# Mutating a nanobody against a bdelloid RRP41

A loop-borne phenylalanine, the only one at the site, sat among aliphatic helix residues and neighbouring loops on the target, the putative exosome complex component RRP41 from Bdelloidea. All structures and binding outcomes here were predicted in silico, and none was measured.

Target sequence: MSTPMDTSSLPIKNKSNQLTSTLTTDYIAGSDLISIEGYRQDGRKPNELRHFRVSFNVVPDADGSCYMEHGNCKLLATIYGPYEGESRSNQEQAIITCDFSMTSYCVSERRLRTFGDMKSQRLQMAIQRVFQQAIITETYPKSQIDIYLKILQSDGNDYSPCVNATTLAFINAGIPMKDFVCSSTVGYIQNKCIIDLNQQEEQQKSPQLTLTIMPQRDDIVALTCESRVHHDIYNEMLDAATRANLQLFDLMKQAVINQLKTVLHVL

Starting nanobody: EVQLVESGGGLVQPGGSLRLSCAASGGSPGYQVMGWFRQAPGKEREFVAAIERNLRVPAYADSVKGRFTISADNSKNTAYLQMNSLKPEDTAVYYCAKQRSLNGYDWGQGTLVTVSS

The predicted pose of the binder on its target:
Amino acid sequence: MSTPMDTSSLPIKNKSNQLTSTLTTDYIAGSDLISIEGYRQDGRKPNELRHFRVSFNVVPDADGSCYMEHGNCKLLATIYGPYEGESRSNQEQAIITCDFSMTSYCVSERRLRTFGDMKSQRLQMAIQRVFQQAIITETYPKSQIDIYLKILQSDGNDYSPCVNATTLAFINAGIPMKDFVCSSTVGYIQNKCIIDLNQQEEQQKSPQLTLTIMPQRDDIVALTCESRVHHDIYNEMLDAATRANLQLFDLMKQAVINQLKTVLHVL
Amino acid sequence: EVQLVESGGGLVQPGGSLRLSCAASGGSPGYQVMGWFRQAPGKEREFVAAIERNLRVPAYADSVKGRFTISADNSKNTAYLQMNSLKPEDTAVYYCAKQRSLNGYDWGQGTLVTVSS
């Protein structure tokens, strides 16, 4: 009858179809998220990215913008600057700022917004740190560059789509970067590495790893793994994340190529 | 204001090669897109190739893909168009362009390329 996990609100008990319970008490173990034929619930193979679509210049007043659909995730990245910042501007390089928001529709979400505010603040700081490294900020002394991110629809990890969309928005703005910045999250579910997790897959308590790279420089910008895993599994996940980011790099590069053709307006 | 100076045009036989150069001076440091267009007599100006110079991402018109290569030397603020396997249909005035703003470009004066036997 009860799950041992939550002593203050643990439910349970046996009924006609009590299952029990091994699945509820072993929530770290995977469910049937991967079929016998090797397909994920959304029809993907383990090494397959979700659908990827981008549009540039979607905010006319901005210096650069990118609307991105990645799986069911939909977001808008907007860049303003470089411009002369407030009186405390850095004399030697640009200051990068990030403002993150998302759409919400719930009366009871005041408590959830409190968690979202902390999560949003951590995401903002992570994005700022990534792009402070990735932008050639010495080009713009005494300047500020603002990143605005709005999640219109979320499908799991918002951090990686935000990094990817921001990269494309900076390229659209013509702001020099050291390299593309590509990010994705992989998981270890049912003894398999799967790439580009959706929300259902991320809600599992299985191991997950998020990798952010500069693919041409062969640099790791950020790496987080939220679970303790055997080093063999860790290495397998890191390999999978690297290959997933290279697939993303190809998609992002193709998006830039397509934009170059349309920006010149040769219709 | 940006000044764009094209060079390297001329007369060449079919199957030959030419290398066009476009040197830029002045202009805003922000935008890194340079490209080439061409206009044949009686036809509209058409896209040939462009490059985002910072990340070295090139794009090509389908009619020149595999034959032309765009590149850049950022230390000289110069874009190059290597044109191989030239065909009579490539005969045109070739114009260099450099992005000035999100929706604006500066243009060179053009250089003539003639491909004939």

The 117-residue nanobody was numbered sequentially, not by an antibody scheme. Every mutation was made in the binder and compared with the best sequence so far, called the working design.

## Trial 1: p.Asn54Phe

Binder Asn54 in CDR2 lay against target Pro176 and hydrogen-bonded to the Met177 backbone. The entry for p.Asn54Phe was a large predicted regression from the working design. No reliable pose emerged, perhaps because the ring was too bulky beside this target loop.

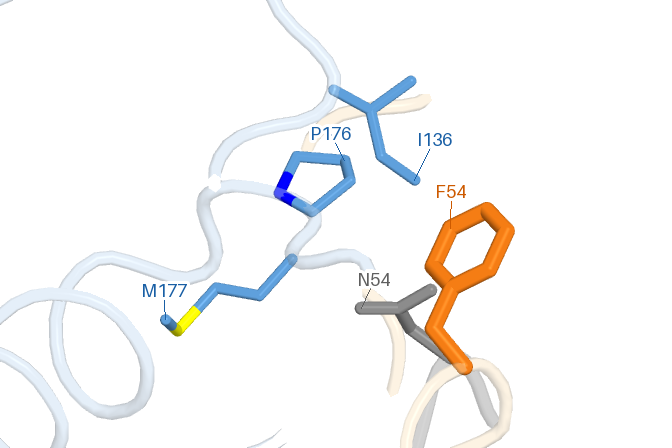
p.Asn54Phe, with the old side chain in gray, the new one in orange, and target Ile136, Pro176 and Met177 in blue. The close-ups each come from a single predicted structure, whose polar contacts are dashed; some don't hold up in repeat predictions, and the text doesn't count them.

## Trial 2: p.Tyr105Met

Binder Tyr105 in CDR3 covered target Val263 and Leu264. The binder with p.Tyr105Met was expected to bind far less avidly than the working design. It could not be placed with confidence, suggesting that a flexible hydrophobic chain was no substitute for the flat ring.

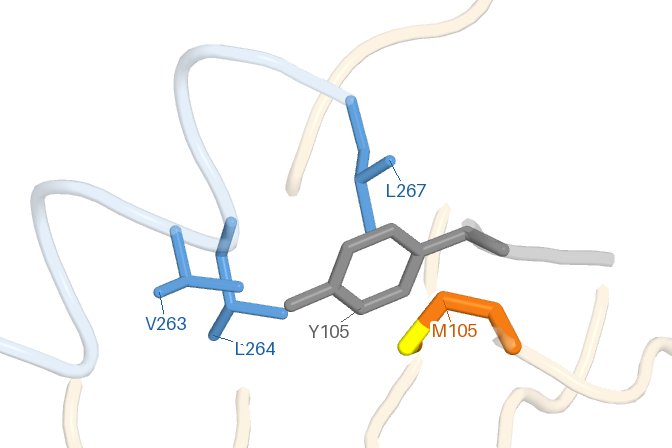
p.Tyr105Met beside target Val263, Leu264 and Leu267.

## Trial 3: p.Tyr105Arg

The same tyrosine, resting on target Val263 and Leu264, became arginine. The complex bearing p.Tyr105Arg was predicted to be much looser than with the working design. The pose was again uncertain. Both replacements lacked an aromatic ring, which this greasy patch probably favored.

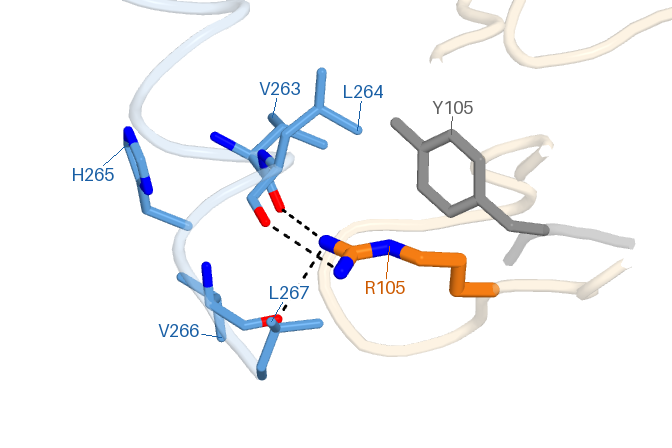
p.Tyr105Arg beside target Val263, Leu264, His265 and Leu267.

## Trial 4: p.Gly30Arg

Binder Gly30 in CDR1 only grazed target Gly174 and Ile175. The entry for p.Gly30Arg was a large predicted improvement, and it became the working design.

Arg30 hydrogen-bonded to the backbone of target Ala173 and leaned on Gly174. Binder Pro29 also reached target Thr139, and the binder's Tyr60 backbone bonded to target Lys261. Backbone carbonyls at a helix end often lack partners, so a long hydrogen-bond donor plausibly suited this spot.

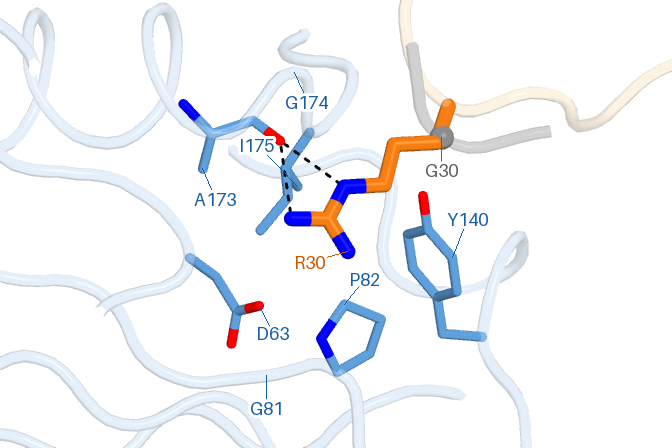
p.Gly30Arg among target Asp63, Tyr140, Ala173, Gly174 and Ile175.

## Trial 5: p.Arg53Thr

Binder Arg53 in CDR2 had no lasting contact with the target. The binder with p.Arg53Thr was expected to bind less avidly than the working design. Thr53 made no stable contact either, while binder Arg30 gained a bond to the target Gly81 backbone. The contacts did not explain the loss.

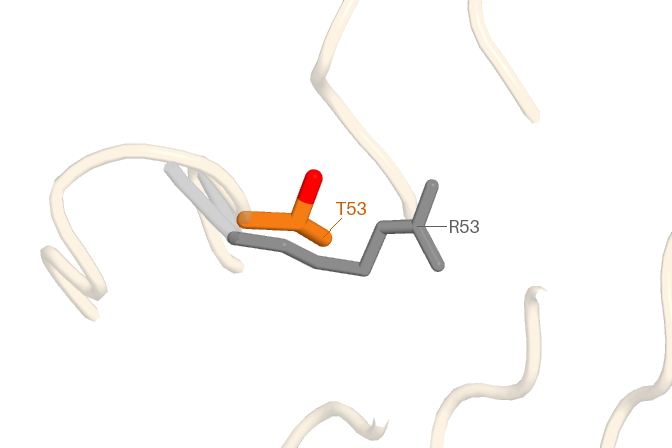
p.Arg53Thr, with no target residue near enough to draw.

## Trial 6: p.Tyr31Arg

Binder Tyr31 in CDR1 sat against target Gly174, their backbones hydrogen-bonded. The complex bearing p.Tyr31Arg was predicted to be about as tight as with the working design, and the mutation was not kept.

Arg31 bonded to the backbone of target Asn172 and Ala173. Binder Gln32 took over at target Gly174 and binder Arg30 reached the target Gly81 backbone, but binder Pro29 left target Thr139. Gains and losses apparently balanced.

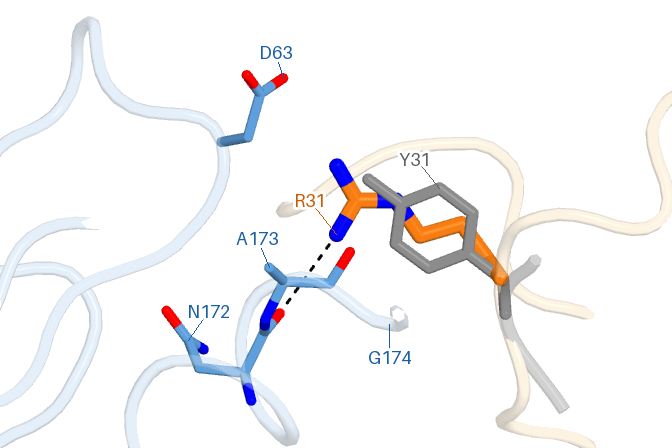
p.Tyr31Arg near target Asp63, Asn172, Ala173 and Gly174.

## Trial 7: p.Val57Tyr

Binder Val57 in CDR2 nestled among target Phe180, Lys253 and Ile257. The entry for p.Val57Tyr was a steep predicted regression from the working design. No dependable pose was found; a space that fitted valine probably could not hold a phenol ring.

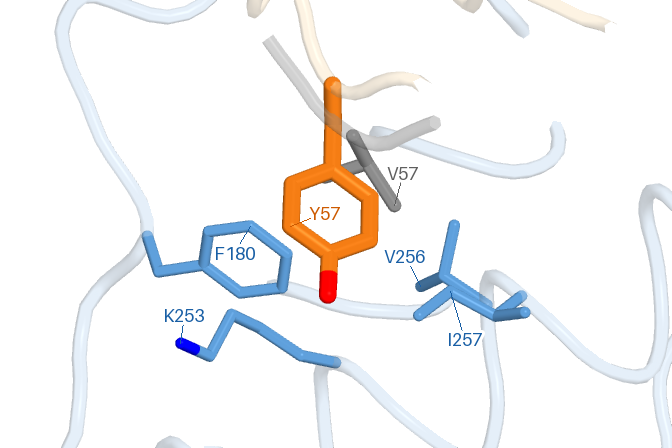
p.Val57Tyr among target Phe180, Lys253, Val256 and Ile257.

## Trial 8: p.Arg30Tyr

Binder Arg30 bonded to the target Ala173 backbone and touched Gly174. The binder with p.Arg30Tyr was expected to bind far less avidly than the working design.

Tyr30 lay against target Pro82 and Tyr140 instead. Binder Pro29 lost target Thr139, and binder Phe37 lost target Leu267. Since glycine had also fared poorly here, arginine's polar reach probably mattered more than simply filling space.

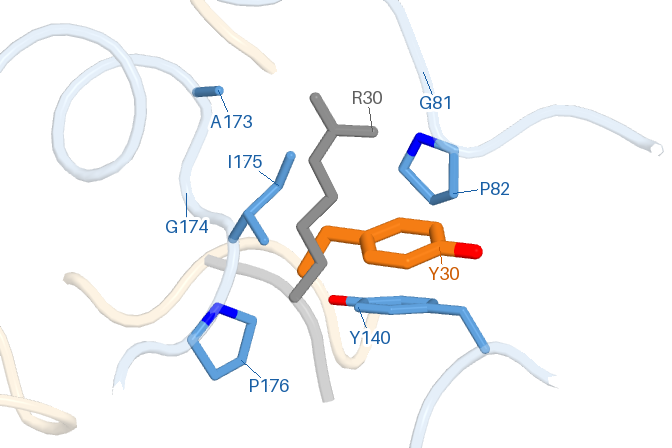
p.Arg30Tyr near target Pro82, Tyr140, Ala173 and Gly174.

## Trial 9: p.Leu55Tyr

Binder Leu55 in CDR2 fitted against target Ile171, Asp179 and Phe180. The complex bearing p.Leu55Tyr was predicted to be much looser than with the working design.

Tyr55 kept those neighbours, added target Met177, and bonded to the Ile175 and Met177 backbones. Binder Arg30 and Ala59 also gained contacts. However, binder Asn54 lost its backbone partner, and binder Pro29 and Phe37 lost target Thr139 and Leu267. The larger ring may have shifted the whole interface, outweighing its local gains.

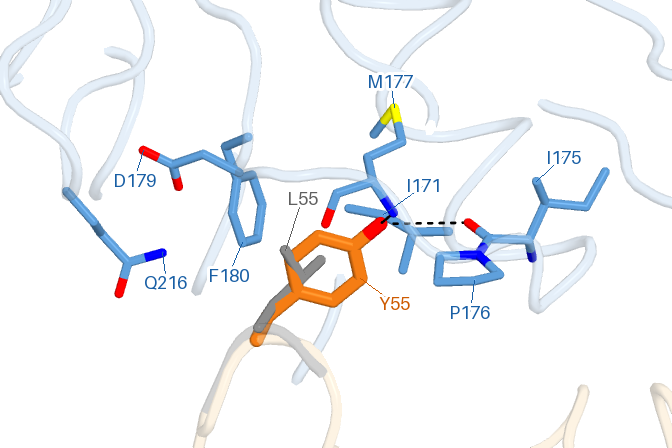
p.Leu55Tyr among target Ile171, Ile175, Met177, Asp179 and Phe180.

## Trial 10: p.Ala50Met

Binder Ala50 in CDR2 just brushed target Leu264. The entry for p.Ala50Met was a predicted regression from the working design. Met50 pressed more fully on that leucine, so the contacts gave no clear reason; crowding was one possibility.

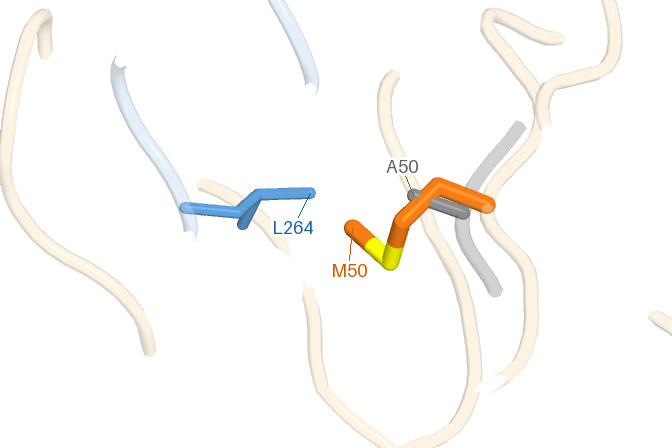
p.Ala50Met beside target Leu264.

## Trial 11: p.Leu55Pro

Binder Leu55, still lodged against target Ile171, Asp179 and Phe180, became proline. The binder with p.Leu55Pro was expected to bind far less avidly than the working design. Its pose was unresolved. Proline is shorter, lacks a backbone NH and constrains loops; together with the tyrosine result, this suggested a need for leucine's particular size and shape.

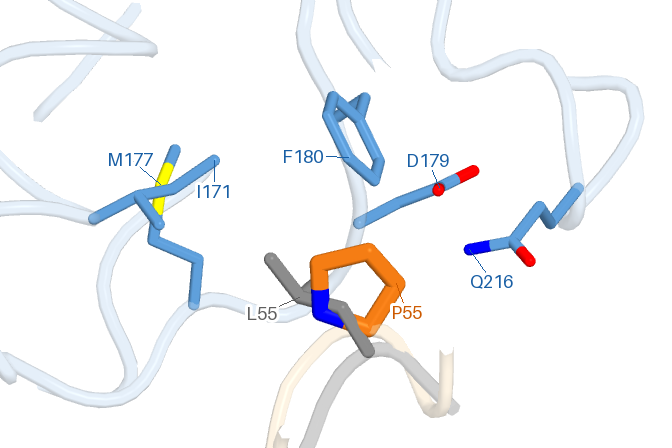
p.Leu55Pro laid onto the earlier design's pose, near target Ile171, Asp179, Phe180 and Gln216.

## Trial 12: p.Leu102Lys

Binder Leu102 in CDR3 rested against target Asn57 and Asn172. The complex bearing p.Leu102Lys was predicted to be tighter, and this variant, which retained Arg30, became the working design.

Lys102 hydrogen-bonded to target Asn57 and the backbone of Ala62 and Asp63. Its amino group probably served this polar corner better than leucine's hydrocarbon, which offered no side-chain hydrogen bonds.

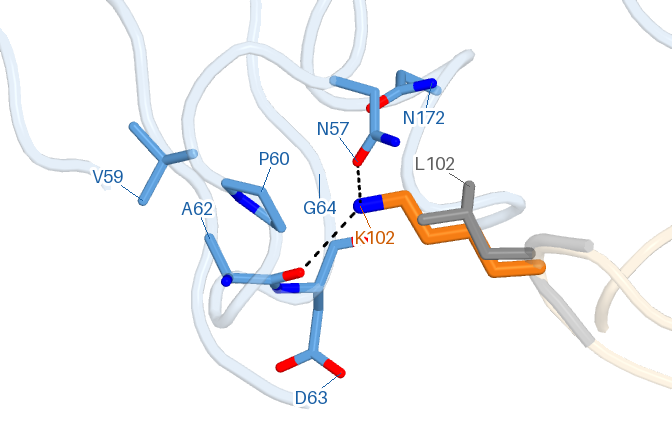
p.Leu102Lys among target Asn57, Ala62, Asp63 and Asn172.

## Trial 13: p.Asn103Phe

Binder Asn103 in CDR3 made no persistent target contact. The entry for p.Asn103Phe showed essentially no predicted change, and the working design stood. Phe103 reached target Val263, while binder Lys102 traded the target Ala62 backbone for Asn172. The added hydrophobic contact may have been too peripheral to matter.

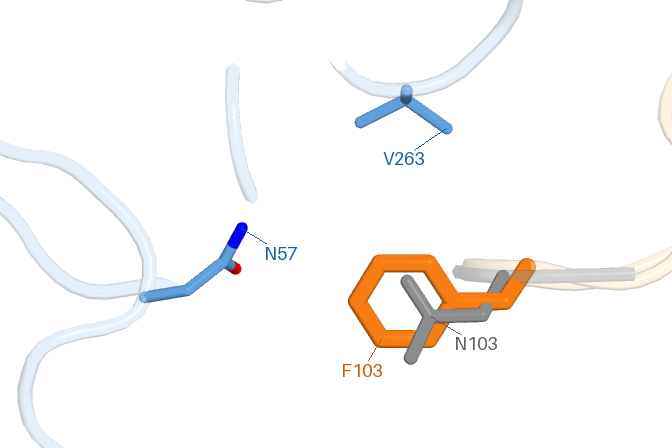
p.Asn103Phe near target Asn57 and Val263.

## Trial 14: p.Glu52Leu

Binder Glu52 in CDR2 only skimmed target Leu260. The binder with p.Glu52Leu was expected to bind about as avidly as the working design, and was set aside.

Leu52 lightly touched target Ile171, Val256 and Leu260, perhaps too loosely to help. Binder Arg30 moved from target Gly174 to Pro82, Tyr140 and Ile175, while binder Tyr31 and Lys102 lost their bonds to the target Gly174 and Asp63 backbones.

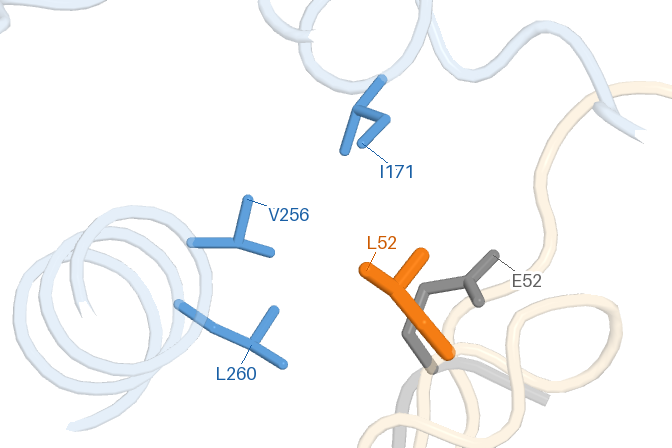
p.Glu52Leu near target Ile171, Val256 and Leu260.

## Trial 15: p.Asn54Thr

Binder Asn54 still touched target Pro176 and bonded to the Met177 backbone. The complex bearing p.Asn54Thr was predicted to be about as tight as with the working design, which was retained.

Thr54 kept the proline contact without the hydrogen bond, and binder Arg30 gained target Ile175. That bond thus appeared dispensable, pointing to bulk as phenylalanine's likelier problem in trial 1.

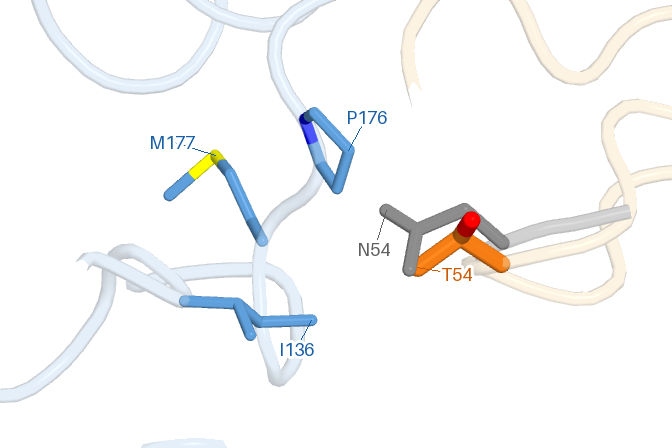
p.Asn54Thr beside target Ile136, Pro176 and Met177.

## Trial 16: p.Gly104Glu

Binder Gly104 in CDR3 had no regular target partner. The entry for p.Gly104Glu showed no appreciable predicted change, and it was not adopted. Glu104 found no partner either and presumably faced solvent, while binder Lys102 exchanged the target Ala62 backbone for Asn172.

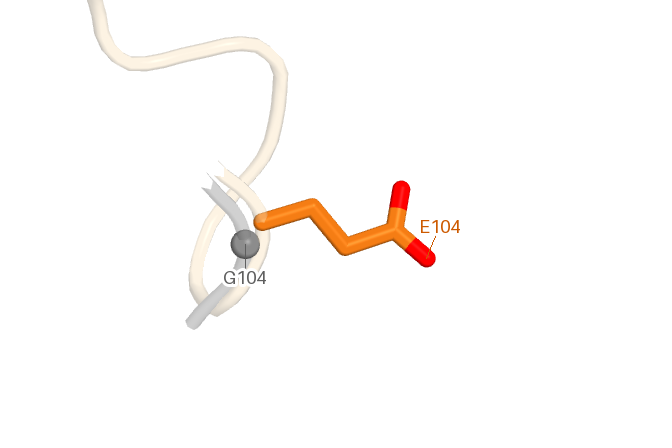
p.Gly104Glu, with no target residue within drawing range.

## The final design

The best design carried p.Gly30Arg and p.Leu102Lys. It was predicted to bind far better than the starting nanobody, with a confidently modelled interface in which binder Arg30 also formed a salt bridge with target Asp63.

Final nanobody: EVQLVESGGGLVQPGGSLRLSCAASGGSPRYQVMGWFRQAPGKEREFVAAIERNLRVPAYADSVKGRFTISADNSKNTAYLQMNSLKPEDTAVYYCAKQRSKNGYDWGQGTLVTVSS

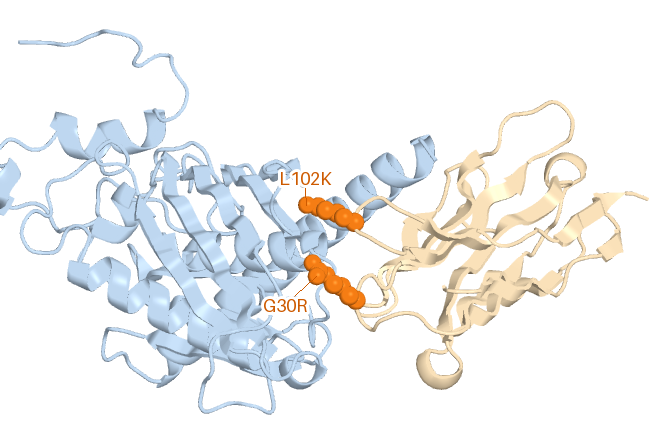
The final complex, with the target pale blue, the binder pale orange, and the side chains changed from the start as orange spheres.

## What the predictions favored

This target appeared to want a closely fitted hydrophobic core. Binder Leu55 and Val57 met the region around target Phe180, where mid-sized aliphatic side chains were favored. Binder Tyr105 lay on target Leu264 and Leu267 and seemed to need its ring. Framework residues Phe37, Phe47 and Trp107 helped cover that patch, though they were never varied.

At the polar edge, the predictions favored long, positively charged donors: binder Arg30 at the target Ala173 backbone and Asp63, and binder Lys102 at target Asn57 and the Ala62–Asp63 backbone. Binder position 54 accepted either asparagine or threonine, and the changes tried at 31, 52, 103 and 104 made little difference.

The predictions argued against aromatic rings at binder positions 30, 54, 55 and 57, proline at 55, and methionine or arginine at 105. Methionine at 50 and threonine at 53 were also disfavored, though less severely. Extra contacts alone were no sure sign of better predicted binding.